Researcher: The target is a bacterial YCII-related domain-containing protein, with this sequence: MKSFLAIYLGTPDSMKGWEDLSEDERQQRMQKGMAAWGAWMEKHKDILVASGGPLGKTKRIDPNGIADTRNNMSGYVIVKAETHEEAAKLFEEHPHFTIFPGDSVEVMECLPIPTS

The starting minibinder has this sequence: SEESDAERLLENPELLKTLLRWYKAAKPYIFGGDGNNYADEEDMRITDEELQEFVEQLREFFR

All structures and outcomes here are computed rather than measured, so real binding may differ.

What happens with W22F, in the binder's second helix, together with N37Y, in the loop after it?

Modeller: The pair is predicted to be helpful and becomes the running best. Phe22 keeps the tryptophan's contacts with target Tyr8, Trp37, Gly52, Gly53 and Pro54, giving up Gly75 and Tyr76. Tyr37 rests against target Ser74, which the asparagine only grazed, and binder Thr18 gains a hydrogen bond to target Ser51. The smaller ring may seat the helix better, but neither mutation can be credited alone.

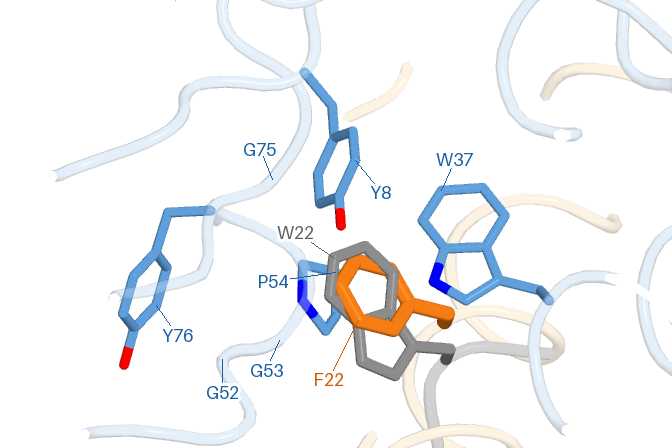
W22F, with the old side chain gray, the new one orange, and target residues including Tyr8, Trp37 and Pro54 blue. Throughout, dashed lines are the polar contacts of just the one model drawn; the text goes by what most predictions agree on, which may be fewer bonds.

Researcher: What about F61M, in the third helix?

Modeller: Predicted binding is essentially unchanged, so the running best stays. Phe61 lies against target Gln31, Lys32 and Ala35, while methionine reaches only Gln31. The ring's extra contacts apparently contribute little.

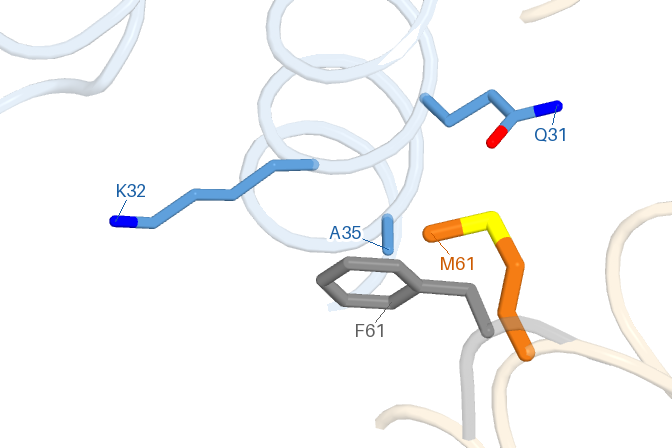
F61M beside target Gln31, Lys32 and Ala35.

Researcher: How does A25T in the second helix fare with Y38W in the loop?

Modeller: This mutant is computed to be unfavorable and is dropped. Thr25 touches target Pro54 as alanine did, but Trp38 loses the tyrosine's contact with target Gly56 and only skims Lys57. Binder Ile30 also loses its backbone hydrogen bond to target Arg26. Either larger side chain could be shifting the binder.

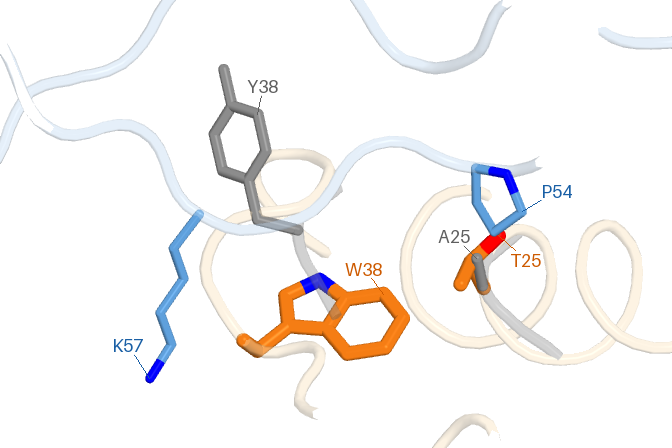
Y38W and A25T near target Pro54 and Lys57, with the old binder laid onto the new pose.

Researcher: And D5L, in the first helix?

Modeller: It is predicted to be harmless, but is not kept. Leucine retains the aspartate's contacts with target Ala39 and Glu42 and loses Lys43. Binder Arg8 gains a salt bridge to target Glu42, while binder Leu58 leaves target Ala35, so gains and losses may cancel.

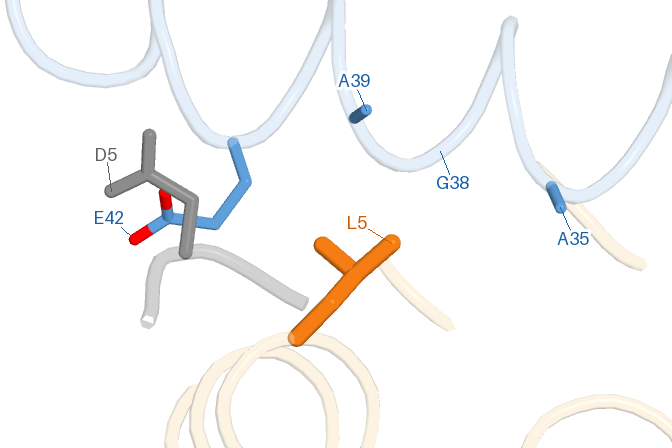
D5L near target Ala39 and Glu42, with the old binder laid onto the new pose.

Researcher: What does F22M do?

Modeller: It is predicted to weaken binding, so Phe22 stays. Methionine still meets target Trp37, Gly53 and Pro54, but no longer Tyr8 or Gly52. A flexible chain probably fits this patch of aromatic rings and glycine backbone less well than a flat, rigid ring.

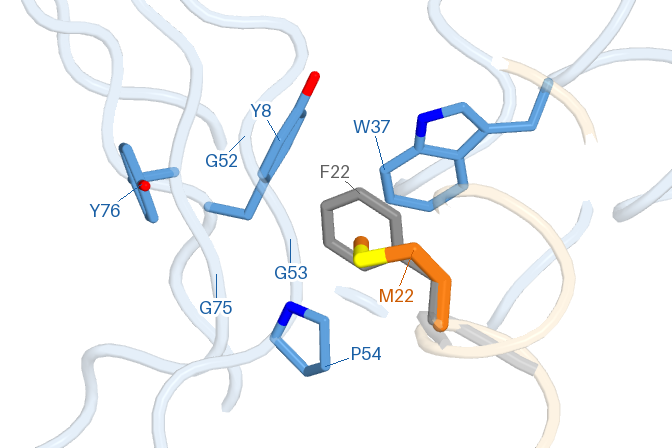
F22M among target Tyr8, Trp37, Gly52, Gly53 and Pro54.

Researcher: What if Y38W is made alone?

Modeller: Predicted binding is about the same, and the running best stands. Here tryptophan lies against target Gly56 and Lys57, just as tyrosine does. That points to A25T, alone or in combination, as the earlier problem. Threonine's branched side chain may suit the helix poorly so close to target Pro54.

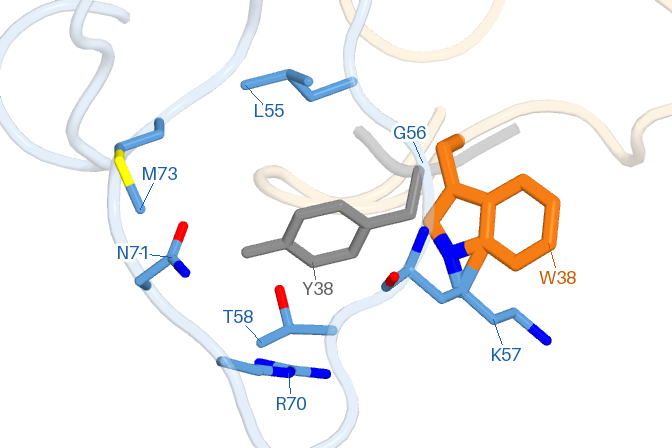
Y38W beside target Leu55, Gly56 and Lys57.

Researcher: And F22M with Y37N, which restores the original loop residue?

Modeller: Together they are predicted to be harmful, and neither is kept. Met22 again loses target Tyr8 and Gly52, while Asn37 leaves target Ser74 and only brushes Lys57. Neighbouring binder Tyr38 loses target Gly56. Since F22M is unfavorable by itself, the cost of Y37N remains unclear.

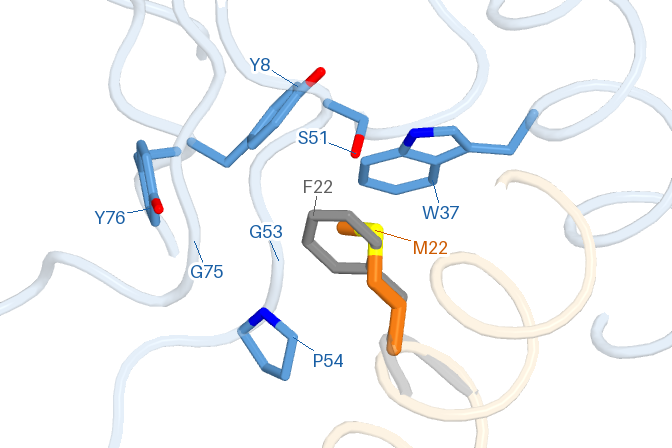
F22M with target residues including Tyr8, Trp37 and Pro54.

Researcher: What comes of Y37F?

Modeller: It is computed to be neutral, so Tyr37 remains. Both rings rest on target Ser74, which suggests that the tyrosine's hydroxyl adds little here.

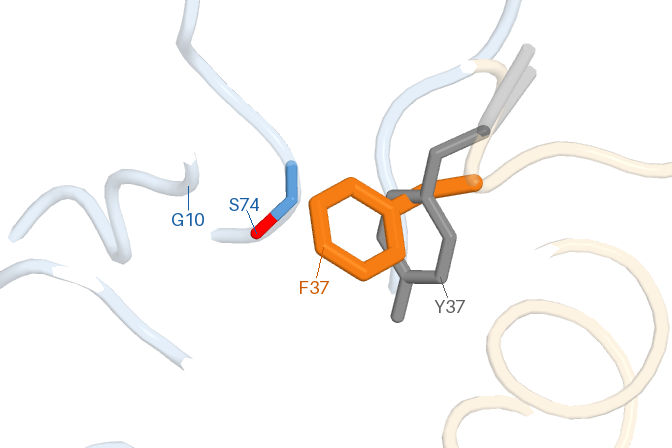
Y37F beside target Gly10 and Ser74.

Researcher: How about F22S?

Modeller: Predicted binding is greatly reduced, and the mutant is discarded. It cannot be placed reliably on the target, so its contacts are unknown. Small, polar serine presumably leaves empty the space that phenylalanine fills between target Tyr8, Trp37 and Pro54.

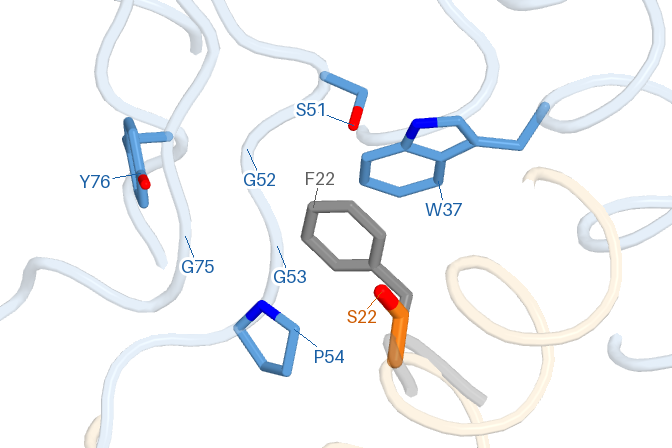
F22S with target residues including Trp37, Gly53 and Pro54.

Researcher: What about A26I, in the second helix?

Modeller: This mutation is predicted to strengthen binding and joins the running best. Alanine scarcely reaches target Met30, whereas isoleucine sits against both Met30 and Phe100. The larger side chain probably fills a gap and buries more nonpolar surface.

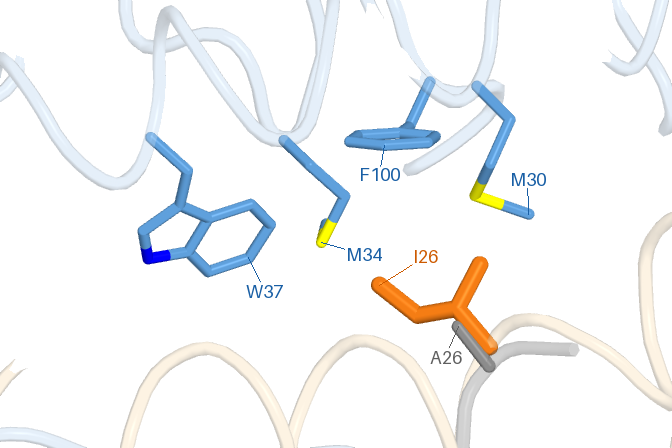
A26I among target Met30, Met34, Trp37 and Phe100.

Researcher: And L15T, earlier in that helix?

Modeller: It is computed to be unfavorable, so Leu15 stays. Threonine still touches target Met41, but binder Leu19 loses that residue, and binder Thr18 loses its hydrogen bond to target Ser51. A shorter, more polar side chain may unsettle this end of the helix, despite a hydrogen bond gained between binder Asn12 and target Glu42.

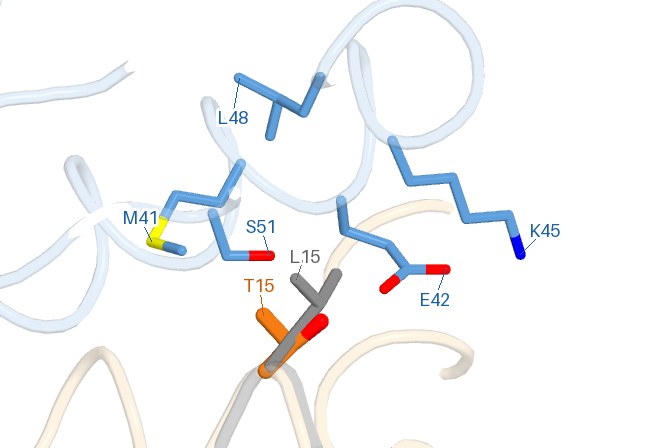
L15T near target Met41, Glu42 and Ser51.

Researcher: What does T18S do, one turn along?

Modeller: Predicted binding is reduced, and Thr18 is retained. Threonine both hydrogen-bonds to target Ser51 and nestles against it. Serine bonds to the backbone of target Ser51 and Gly52 but loses the close packing, suggesting that threonine's methyl group matters.

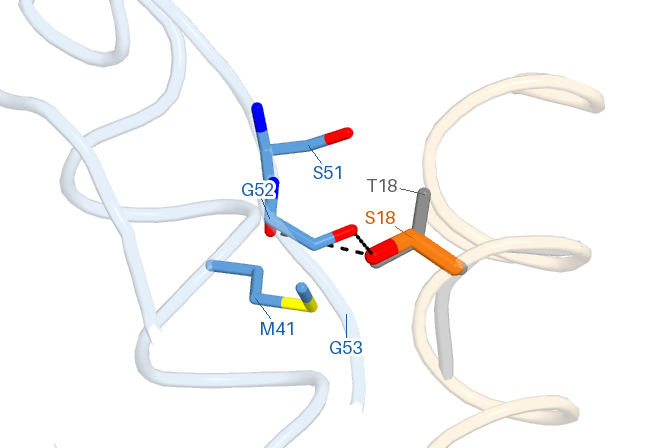
T18S beside target Met41, Ser51, Gly52 and Gly53.

Researcher: How do Y38F and F61V fare together?

Modeller: They are computed to be favorable, and both enter the running best. Phe38 keeps the tyrosine's contacts with target Gly56 and Lys57, while Val61 holds target Gln31 and Ala35 but loses Lys32. Binder Ala39 now reaches target Pro54, and binder Asn12 and Leu15 engage target Glu42. The mutated residues' own contacts do not explain the gain, and their contributions cannot be separated.

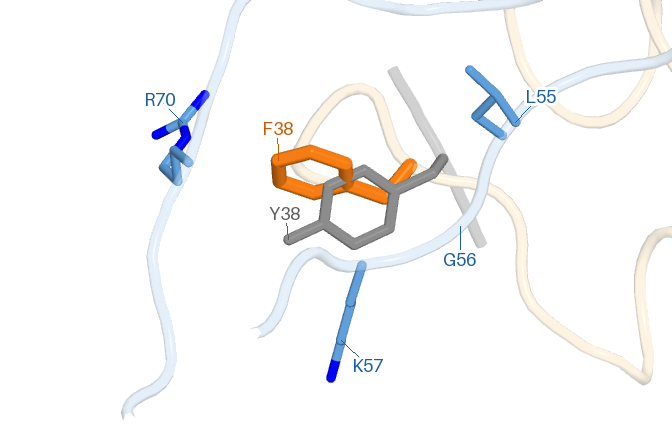
Y38F beside target Leu55, Gly56, Lys57 and Arg70.

Researcher: What about A6V, in the first helix?

Modeller: Predicted binding is improved, making this mutant the running best. Alanine has no stable contact, but valine reaches target Ala35 and Ala39, whose small side chains likely leave room for its methyl groups. Nearby, binder Arg8 gains a salt bridge to target Glu42 as binder Asn12 and Leu15 let go of it.

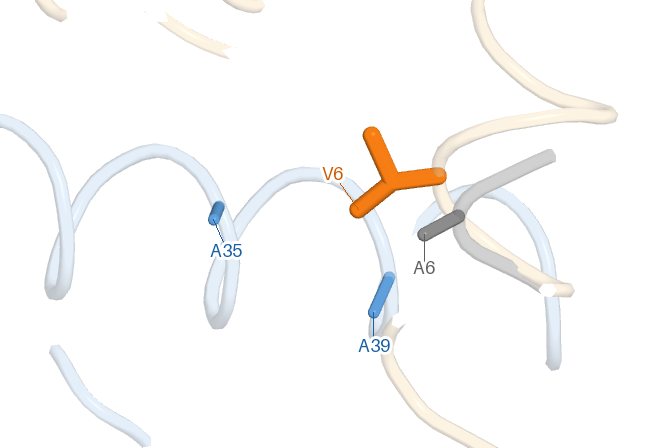
A6V beside target Ala35 and Ala39.

Researcher: And D5E combined with T18D?

Modeller: The combination is predicted to weaken binding and is set aside. Glu5 adds target Lys43 to the aspartate's contacts with Ala39 and Glu42. Asp18 keeps the hydrogen bond to target Ser51 but loses Met41, and the binder's loop loses contacts along target Pro54 to Gly56. A charge may be unwelcome beside that nonpolar methionine, though this mutant alone cannot assign the blame.

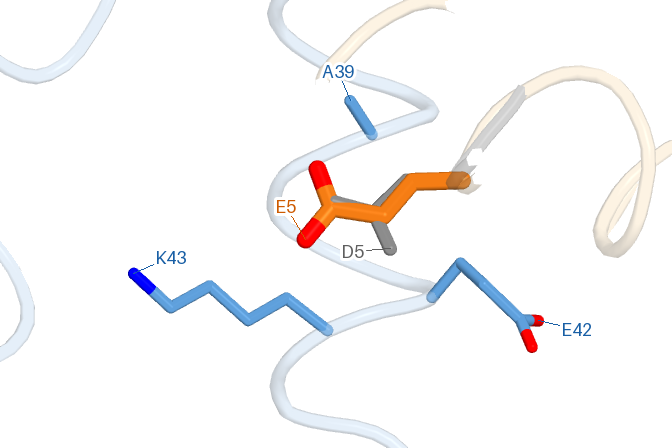
D5E beside target Ala39, Glu42 and Lys43.

Researcher: What happens with N36P and A39L, both in the loop?

Modeller: They are predicted to be harmless, and the running best is unchanged. Pro36 grazes target Leu55 and Ser74, where asparagine had no lasting contact. Leu39 only skims target Lys57, losing alanine's contact with Pro54 and its backbone hydrogen bond with Leu55. Binder Phe38 also leaves target Gly56 and Lys57, while binder Tyr37 gains target Arg70. The contacts do not explain why these losses cost so little.

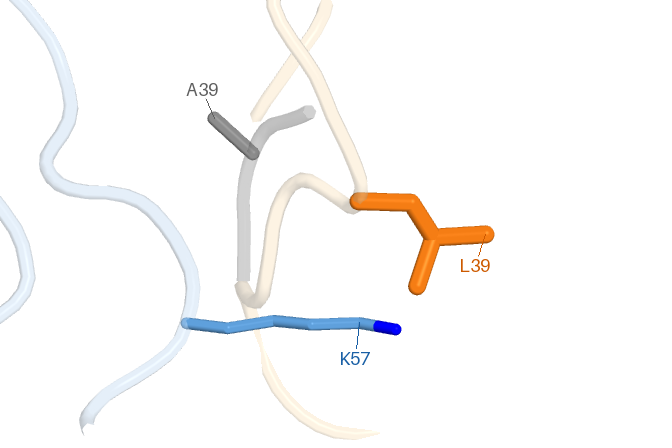
A39L near target Lys57, with the old binder laid onto the new pose.

Researcher: And D5E by itself?

Modeller: Predicted binding is unchanged, so Asp5 stays. Both acidic side chains touch target Ala39 and Glu42. This implicates T18D, alone or through the pairing, in the earlier loss.

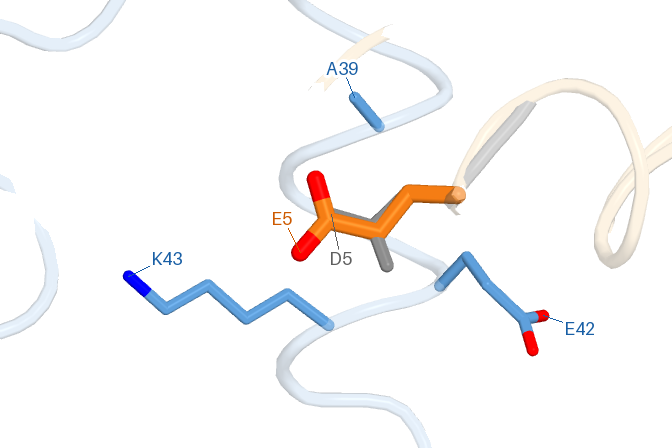
D5E with target Ala39, Glu42 and Lys43.

Researcher: How does F22Q fare with A39L?

Modeller: This mutant is predicted to be harmful and is not kept. Of the phenylalanine's target contacts, Gln22 retains only Trp37, and Leu39 again loses target Pro54 and Leu55. Since A39L is tolerated alongside N36P, replacing the ring with a polar amide is the likelier cause.

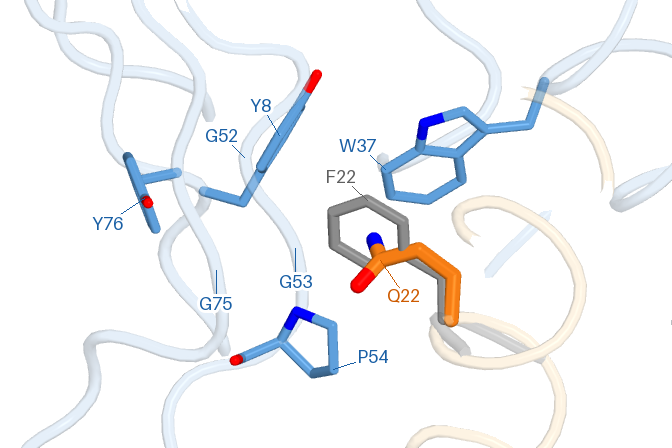
F22Q among target Tyr8, Trp37, Gly52, Gly53 and Pro54.

Researcher: Which design is best overall?

Modeller: The one carrying A6V, W22F, A26I, N37Y, Y38F and F61V. Its predicted binding is greatly improved over the start, and its interface is modelled with confidence. Its sequence is: SEESDVERLLENPELLKTLLRFYKAIKPYIFGGDGNYFADEEDMRITDEELQEFVEQLREVFR

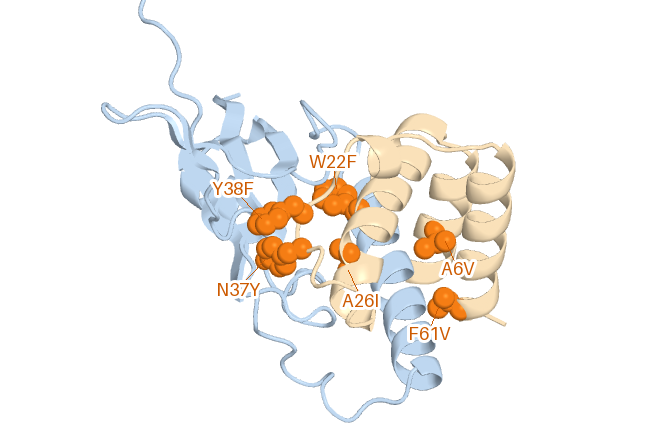
The final complex, with the target pale blue, the binder pale orange, and side chains that differ from the start as orange spheres.

Researcher: What does this target want from a binder?

Modeller: The predictions favor a largely nonpolar face on the binder's second helix. That means phenylalanine at 22 against target Tyr8, Trp37 and Pro54, isoleucine at 26 against target Met30 and Phe100, and leucine at 15 against target Met41. Threonine at 18 supplies both packing and a hydrogen bond to target Ser51. On the first helix, valine at 6 suits target Ala35 and Ala39.

The binder's loop carries aromatic rings at 37 and 38, with some latitude in which ring, and binder positions 5 and 61 tolerate several side chains. The predictions disfavor flexible or polar replacements for Phe22, threonine at 15 and serine at 18, and probably also aspartate at 18 and threonine at 25.